# Interface substitutions in a nanobody against a putative Se/S carrier protein

## The starting design

The starting design is a 119-residue nanobody modelled against a bacterial putative Se/S carrier protein-like domain-containing protein.

Target sequence: MTEYGVILFHTTSSVMRAEKLLTKADHTVKLIPTPRQFSSDCGIALRFDWSQYEQVKLVLDEARIETDAIHFLDTKRV

Starting nanobody: QVQLQESGGGLVQAGGSLRLSCAASGSTSGIAIYGWYRQAPGKLRELVAAITNRGYTIYADSVKGRFTISRDNAKNTVYLQMNSLKAEDTAVYYCNAFSLTPRGEEDYWGQGTQVTVSS

Here is the predicted structure of the unmutated complex.
Amino acid sequence: MTEYGVILFHTTSSVMRAEKLLTKADHTVKLIPTPRQFSSDCGIALRFDWSQYEQVKLVLDEARIETDAIHFLDTKRV
Amino acid sequence: QVQLQESGGGLVQAGGSLRLSCAASGSTSGIAIYGWYRQAPGKLRELVAAITNRGYTIYADSVKGRFTISRDNAKNTVYLQMNSLKAEDTAVYYCNAFSLTPRGEEDYWGQGTQVTVSS
Repeated sequence: MTEYGVILFHTTSSVMRAEKLLTKADHTVKLIPTPRQFSSDCGIALRFDWSQYEQVKLVLDEARIETDAIHFLDTKRV
Repeated sequence: QVQLQESGGGLVQAGGSLRLSCAASGSTSGIAIYGWYRQAPGKLRELVAAITNRGYTIYADSVKGRFTISRDNAKNTVYLQMNSLKAEDTAVYYCNAFSLTPRGEEDYWGQGTQVTVSS
């Protein structure tokens, strides 16, 4: 069962840079609307496979991509 | 199921404009975000623009200020207005819809429409 995390950003420019970089590094990410339980400066976020949290965080840190927060996302699946 | 049908592509001179349309049909109520992607020969498919179900938009830097994504909820249609076109915009443009429901998630793609910008 895949669990997800969400990356929140301050700007849409950071979302675009992160999406491109993580996709190039072979991490599956999806653009989603910022989940309603969170608030951010922009209404778009990146969802990623939570099992890849450490790798995703290292990629973002190495590229100096500023994020607002990274959260575990409790998505209900049927 | 959701089906996506792109239209509006074609040949246009540099500096010109085109408007792409993506008509969505089927079970569209769960769609959280629509996107336009493009793929030029020998390149990876790249995100051009996206719009959420709440109206937030995002653009690639290369198109910011020239392209506008919009949607018409009554027609279940998403548009990409492309102004000040450049040769580098030549690509196949794909409409994408991502659905998020309690039953699961689904990723839908159109078959693509060719945009060719001549000098």

Numbering is sequential along each chain and follows no antibody scheme. In CDR1, A32 and I33 rest on target strand residues P33 and L31, respectively. In CDR2, T52, Y56 and I58 gather around target I44, while R54 hydrogen-bonds to the backbone of target T34. I58 and framework residue L47 also reach the target helix carrying M16. In CDR3, F98 lies against target K30, I32 and R47, and E105 and D107 form salt bridges with target R47 and K30, respectively.

Each design is built from, and compared with, the best design so far. All structures and binding effects are computed and would need to be confirmed by experiment.

## I33S

With I33S in CDR1, predicted affinity falls. Isoleucine contacts target L31, and a small polar serine probably covers that hydrophobic side chain poorly, although the variant's placement is uncertain.

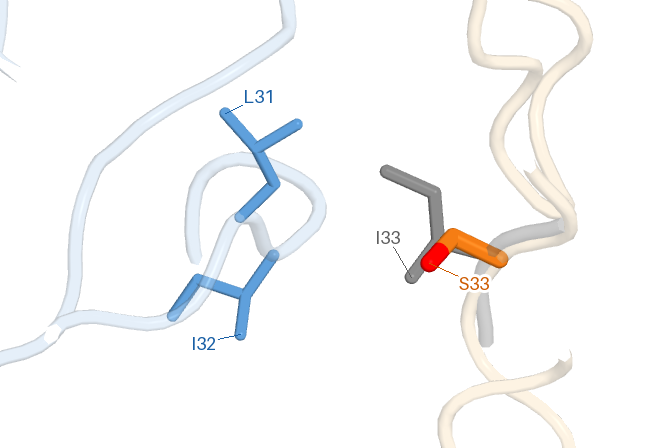
I33S overlaid on the earlier pose near target L31 and I32, with the old side chain gray, the new one orange and target residues blue. Here and below, any dashes link polar atoms that lie close in one sampled model; the discussion ignores those that don't recur across predictions.

## T52N

The CDR2 substitution T52N underperforms in silico. Threonine fits against target P33 and I44, a nonpolar surface that may not suit asparagine's amide. The new contacts cannot be reliably assigned.

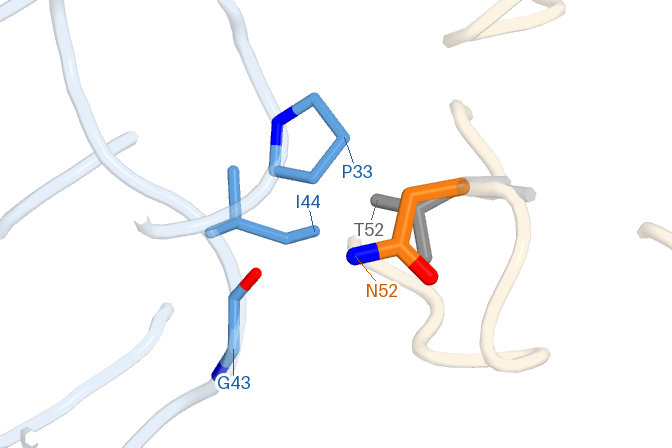
T52N overlaid on the earlier pose, with target P33, G43 and I44.

## A50F

A50F, also in CDR2, gives a poorer predicted binder. Alanine only grazes target L31, and the phenylalanine variant finds no well-defined pose. There may be too little room for a ring.

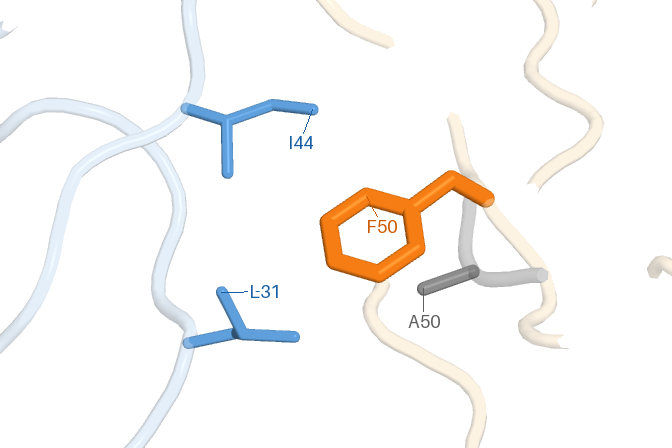
A50F beside target L31 and I44.

## A32Y and D107Y

Combining A32Y and D107Y makes binding less likely, by the model. The pair puts bulk where alanine meets target P33 and removes the charge that pairs with target K30. Either could be responsible, and the resulting geometry is uncertain.

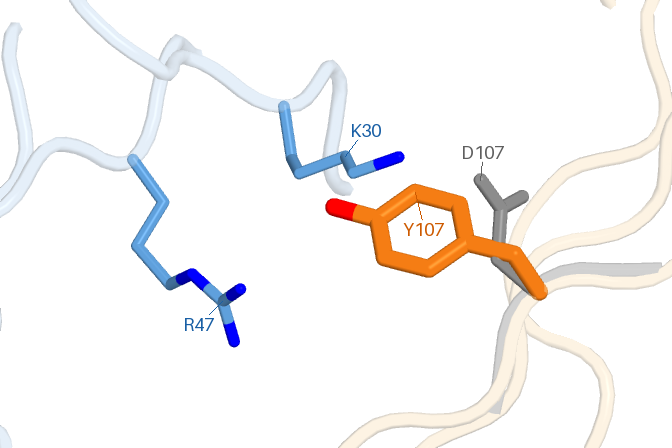
D107Y overlaid on the earlier pose, with target K30 and R47.

## Y59F and D107H

The design with Y59F and D107H is expected to be a weaker binder, and its placement is unreliable. Y59 in CDR2 merely brushes target M16, so losing the aspartate that pairs with target K30 is the likelier cause, though neither substitution is tested alone.

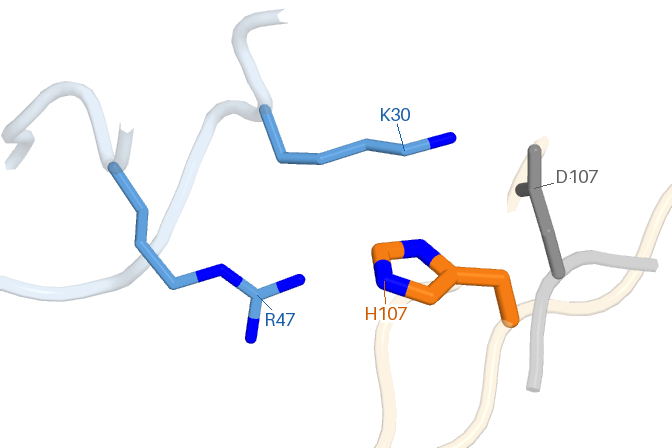
D107H near target K30 and R47.

## Y56F

Predicted affinity rises sharply with Y56F in CDR2. Tyrosine lies against target G43 and I44, and phenylalanine keeps these contacts while adding target C42. Removing the hydroxyl plausibly lets the ring settle against this loop without the cost of burying a polar group. Y56F is carried forward.

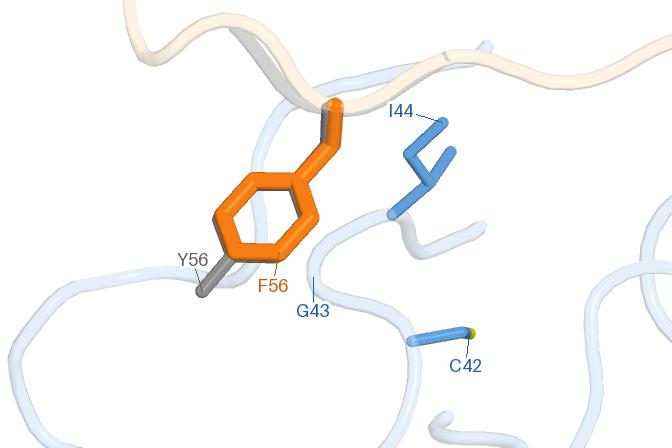
Y56F with target C42, G43 and I44.

## F98Q

F98Q in CDR3 yields a much poorer predicted binder. In the best design so far, the ring spans target K30 and I32, whereas glutamine reaches only K30. Lost hydrophobic cover over the strand is a likely explanation.

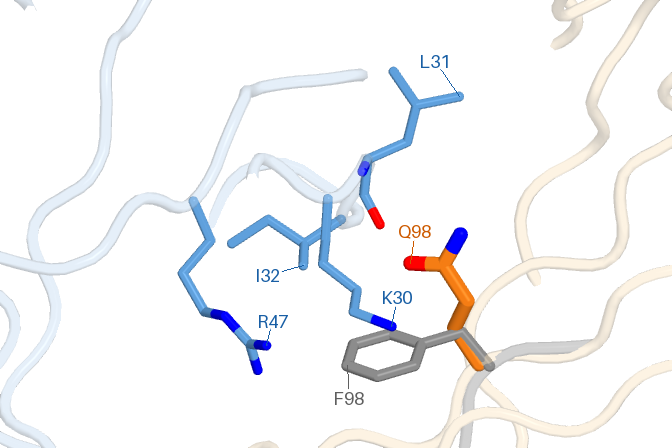
F98Q with target K30, L31, I32 and R47.

## I33V and L100M

Together, I33V and L100M outperform the Y56F design in silico. Isoleucine contacts target L31 alone, but the shorter valine meets target L31, I32 and P33, suggesting a closer fit along the strand. In CDR3, methionine keeps leucine's contact with target I32. Elsewhere, binder I58 trades target V15 for L31. The credit cannot be divided, and both substitutions are kept.

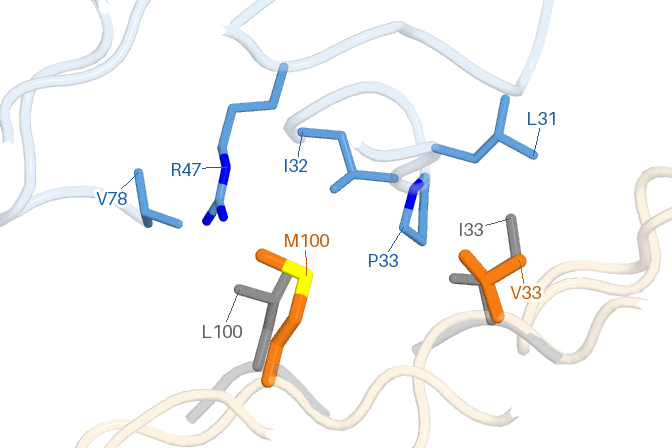
I33V and L100M with target L31, I32, P33, R47 and V78.

## N53D

N53D in CDR2 leaves predicted affinity essentially unchanged. Asparagine and aspartate both only skim target P33, so the added charge probably has little to act on. N53 is retained.

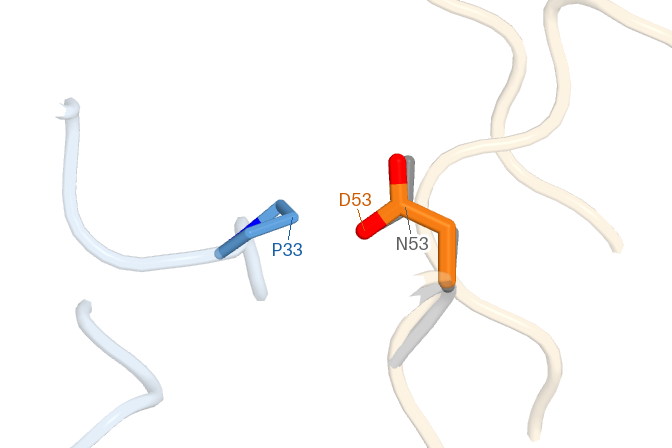
N53D beside target P33.

## R54S and D107R

With R54S and D107R, the nanobody is far less likely to bind, by the model, and has no dependable pose. R54 hydrogen-bonds to the backbone of target T34 and leans on target R36 despite their like charges. Serine may lose these contacts, while arginine at binder position 107 could repel target K30. The two effects are not separated.

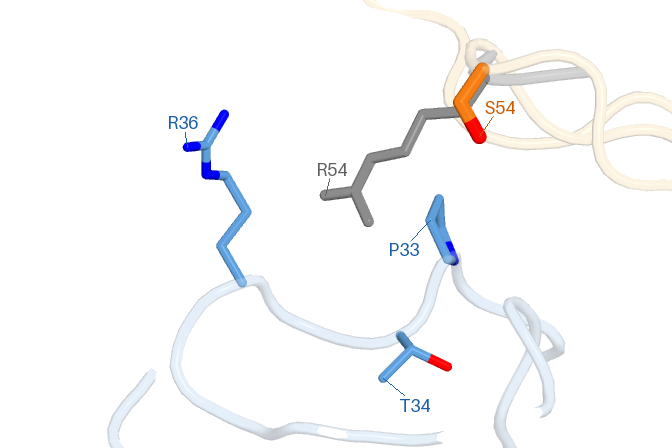
R54S with target P33, T34 and R36.

## Y59L and E105D

Y59L with E105D makes a better predicted binder. Leucine, like tyrosine, hardly reaches target M16, and the shorter aspartate preserves glutamate's salt bridge with target R47. The contacts do not explain the gain or show which substitution supplies it. Both join the best design so far.

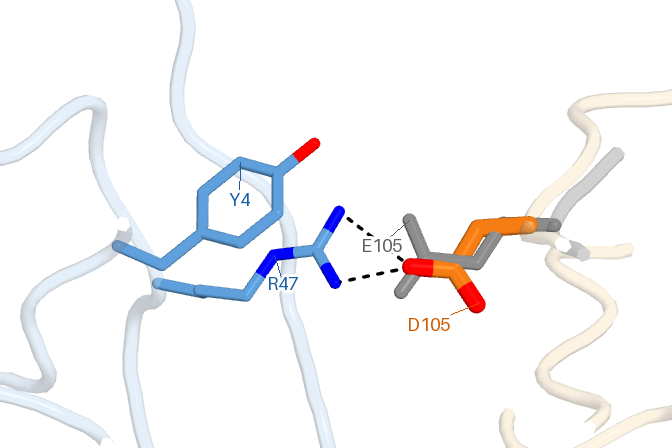
E105D with target Y4 and R47.

## F56L and I58V

Predicted affinity falls when F56L is paired with I58V. F56 by now contacts target T12, C42, G43 and I44, of which leucine keeps only G43 and I44. Valine at binder position 58 loses target L31, as does binder V33. Both replacements are hydrophobic but smaller, suggesting that this patch needs enough volume to fill it.

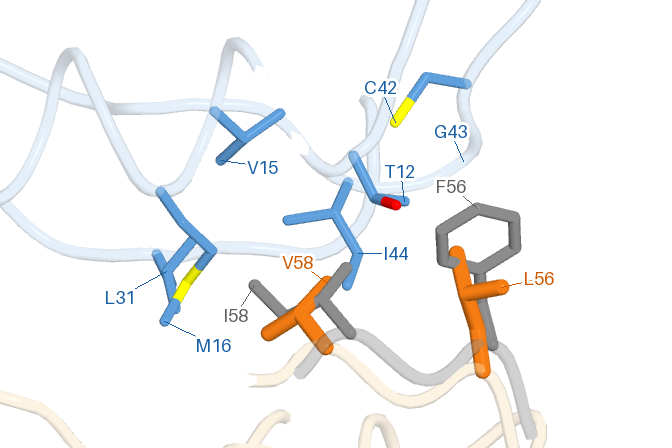
F56L and I58V with target T12, M16, L31, C42, G43 and I44.

## A32M and F98Q

The design carrying A32M and F98Q underperforms in silico. Methionine contacts target P33, just as alanine does. Glutamine hydrogen-bonds to the backbone of target L31 but gives up the ring's packing against target K30, I32 and R47. Given the earlier result for F98Q alone, that exchange probably contributes to the decline.

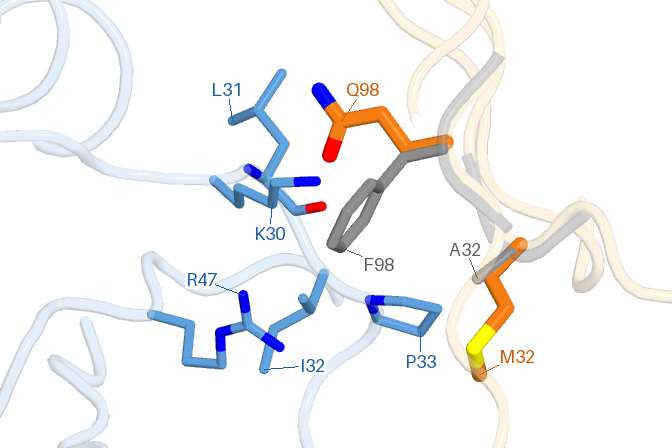
A32M and F98Q with target K30, L31, I32, P33 and R47.

## N53Y and D105S

N53Y with D105S is expected to bind about as well as the best design so far. Tyrosine makes fuller contact with target P33, while serine replaces the salt bridge to target R47 with a hydrogen bond. A gain may offset a loss, or both may matter little. Neither is carried forward.

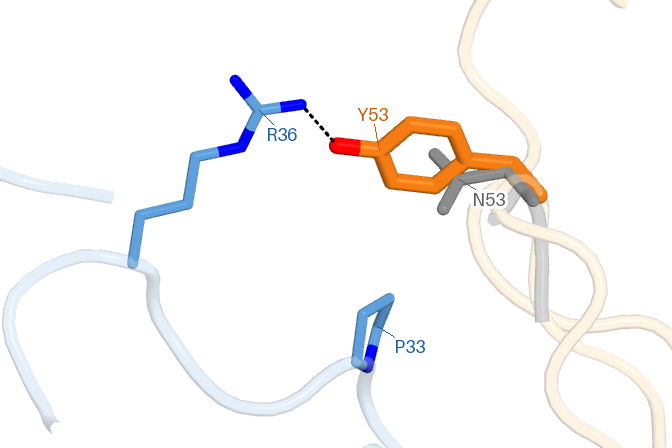
N53Y near target P33 and R36.

## I58T and D107P

Introducing I58T and D107P causes a steep fall in predicted affinity and leaves the pose unresolved. I58 sits among target T12, M16, L31 and I44, a largely nonpolar site that threonine may fill poorly. Proline cannot form the salt bridge with target K30 and could also distort CDR3. Either substitution may dominate.

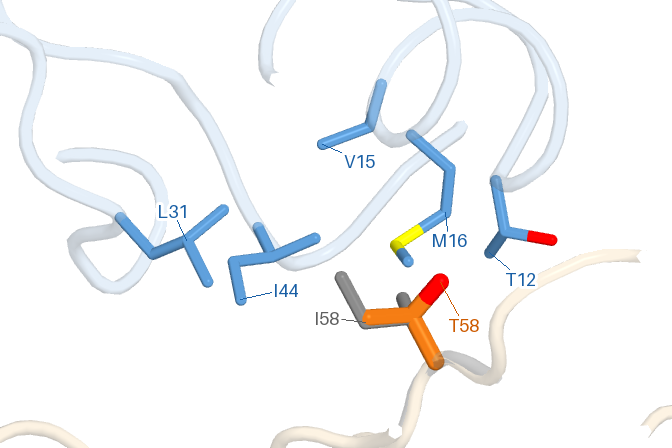
I58T overlaid on the earlier pose, with target T12, V15, M16, L31 and I44.

## L59V and D105Y

L59V plus D105Y is expected to give a weaker binder. Valine, like leucine, stays at the fringe of target M16. Tyrosine lies against target Y4, R47 and V78 but forfeits the salt bridge with R47. The new packing may not repay that loss, although L59V could also contribute.

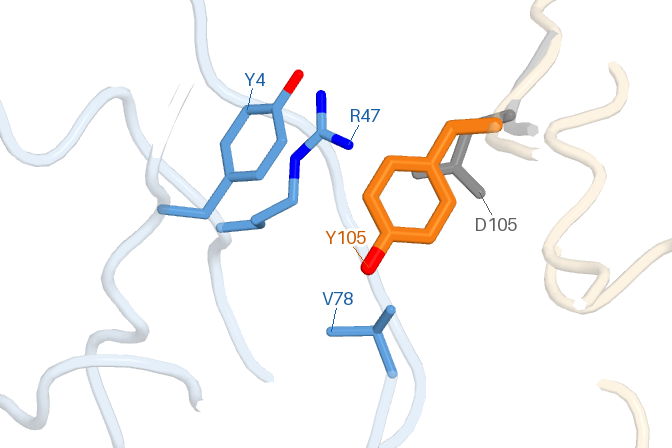
D105Y with target Y4, R47 and V78.

## F56I and F98Y

F56I combined with F98Y underperforms by a wide margin in silico. Isoleucine keeps target I44 but loses T12, C42 and G43. Tyrosine still covers target K30 and I32 and now hydrogen-bonds to target R47. Losing the ring at binder position 56 seems the likelier cause, but a cost from F98Y is not excluded.

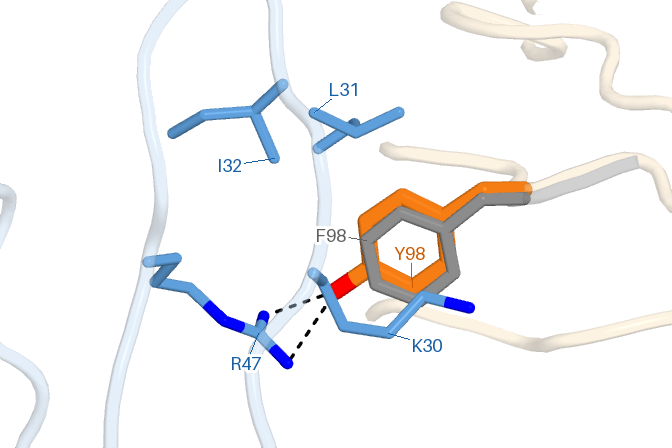
F98Y with target K30, L31, I32 and R47.

## The final design and the target's preferences

The best design overall carries I33V, Y56F, Y59L, L100M and E105D, and is a far better predicted binder than the starting nanobody.

Final nanobody: QVQLQESGGGLVQAGGSLRLSCAASGSTSGIAVYGWYRQAPGKLRELVAAITNRGFTILADSVKGRFTISRDNAKNTVYLQMNSLKAEDTAVYYCNAFSMTPRGDEDYWGQGTQVTVSS

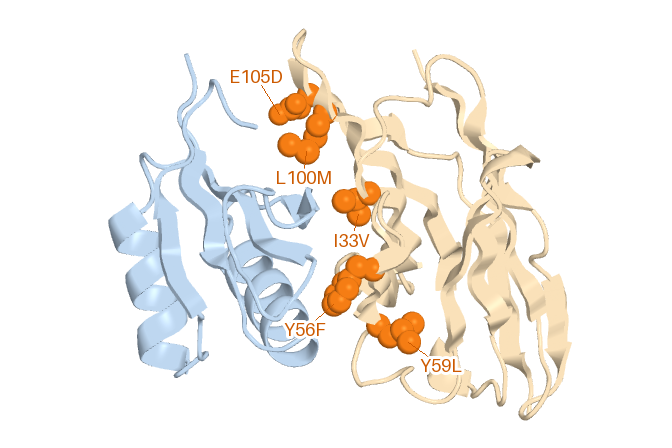
The final complex, with the target pale blue, the binder pale orange and side chains that differ from the start as orange spheres.

The predictions favor a closely fitted hydrophobic interface. In CDR2, they favor phenylalanine at position 56 against target C42, G43 and I44, and Y56F is the only gain traced to a single substitution. Beside it, I58 links the target's helix and strands, and T52 meets target P33 and I44. The target strand from K30 to P33 is covered by the binder's compact A32 and V33, aromatic F98 and nonpolar M100, although V33 and M100 are supported only as a pair.

Around this core, the favored design keeps binder R54 at the backbone of target T34, and binder D105 and D107 opposite target R47 and K30. Every design that replaces D107 is a poorer predicted binder, though each also carries another substitution. Binder position 105 appears less strict, and position 53 seems tolerant.

By the model, the changes to avoid in the binder are serine at 33, asparagine at 52, glutamine at 98 and a bulky ring at 50. The paired substitutions also argue, less directly, against smaller side chains at 56 and 58 and against losing the negative charge at 107.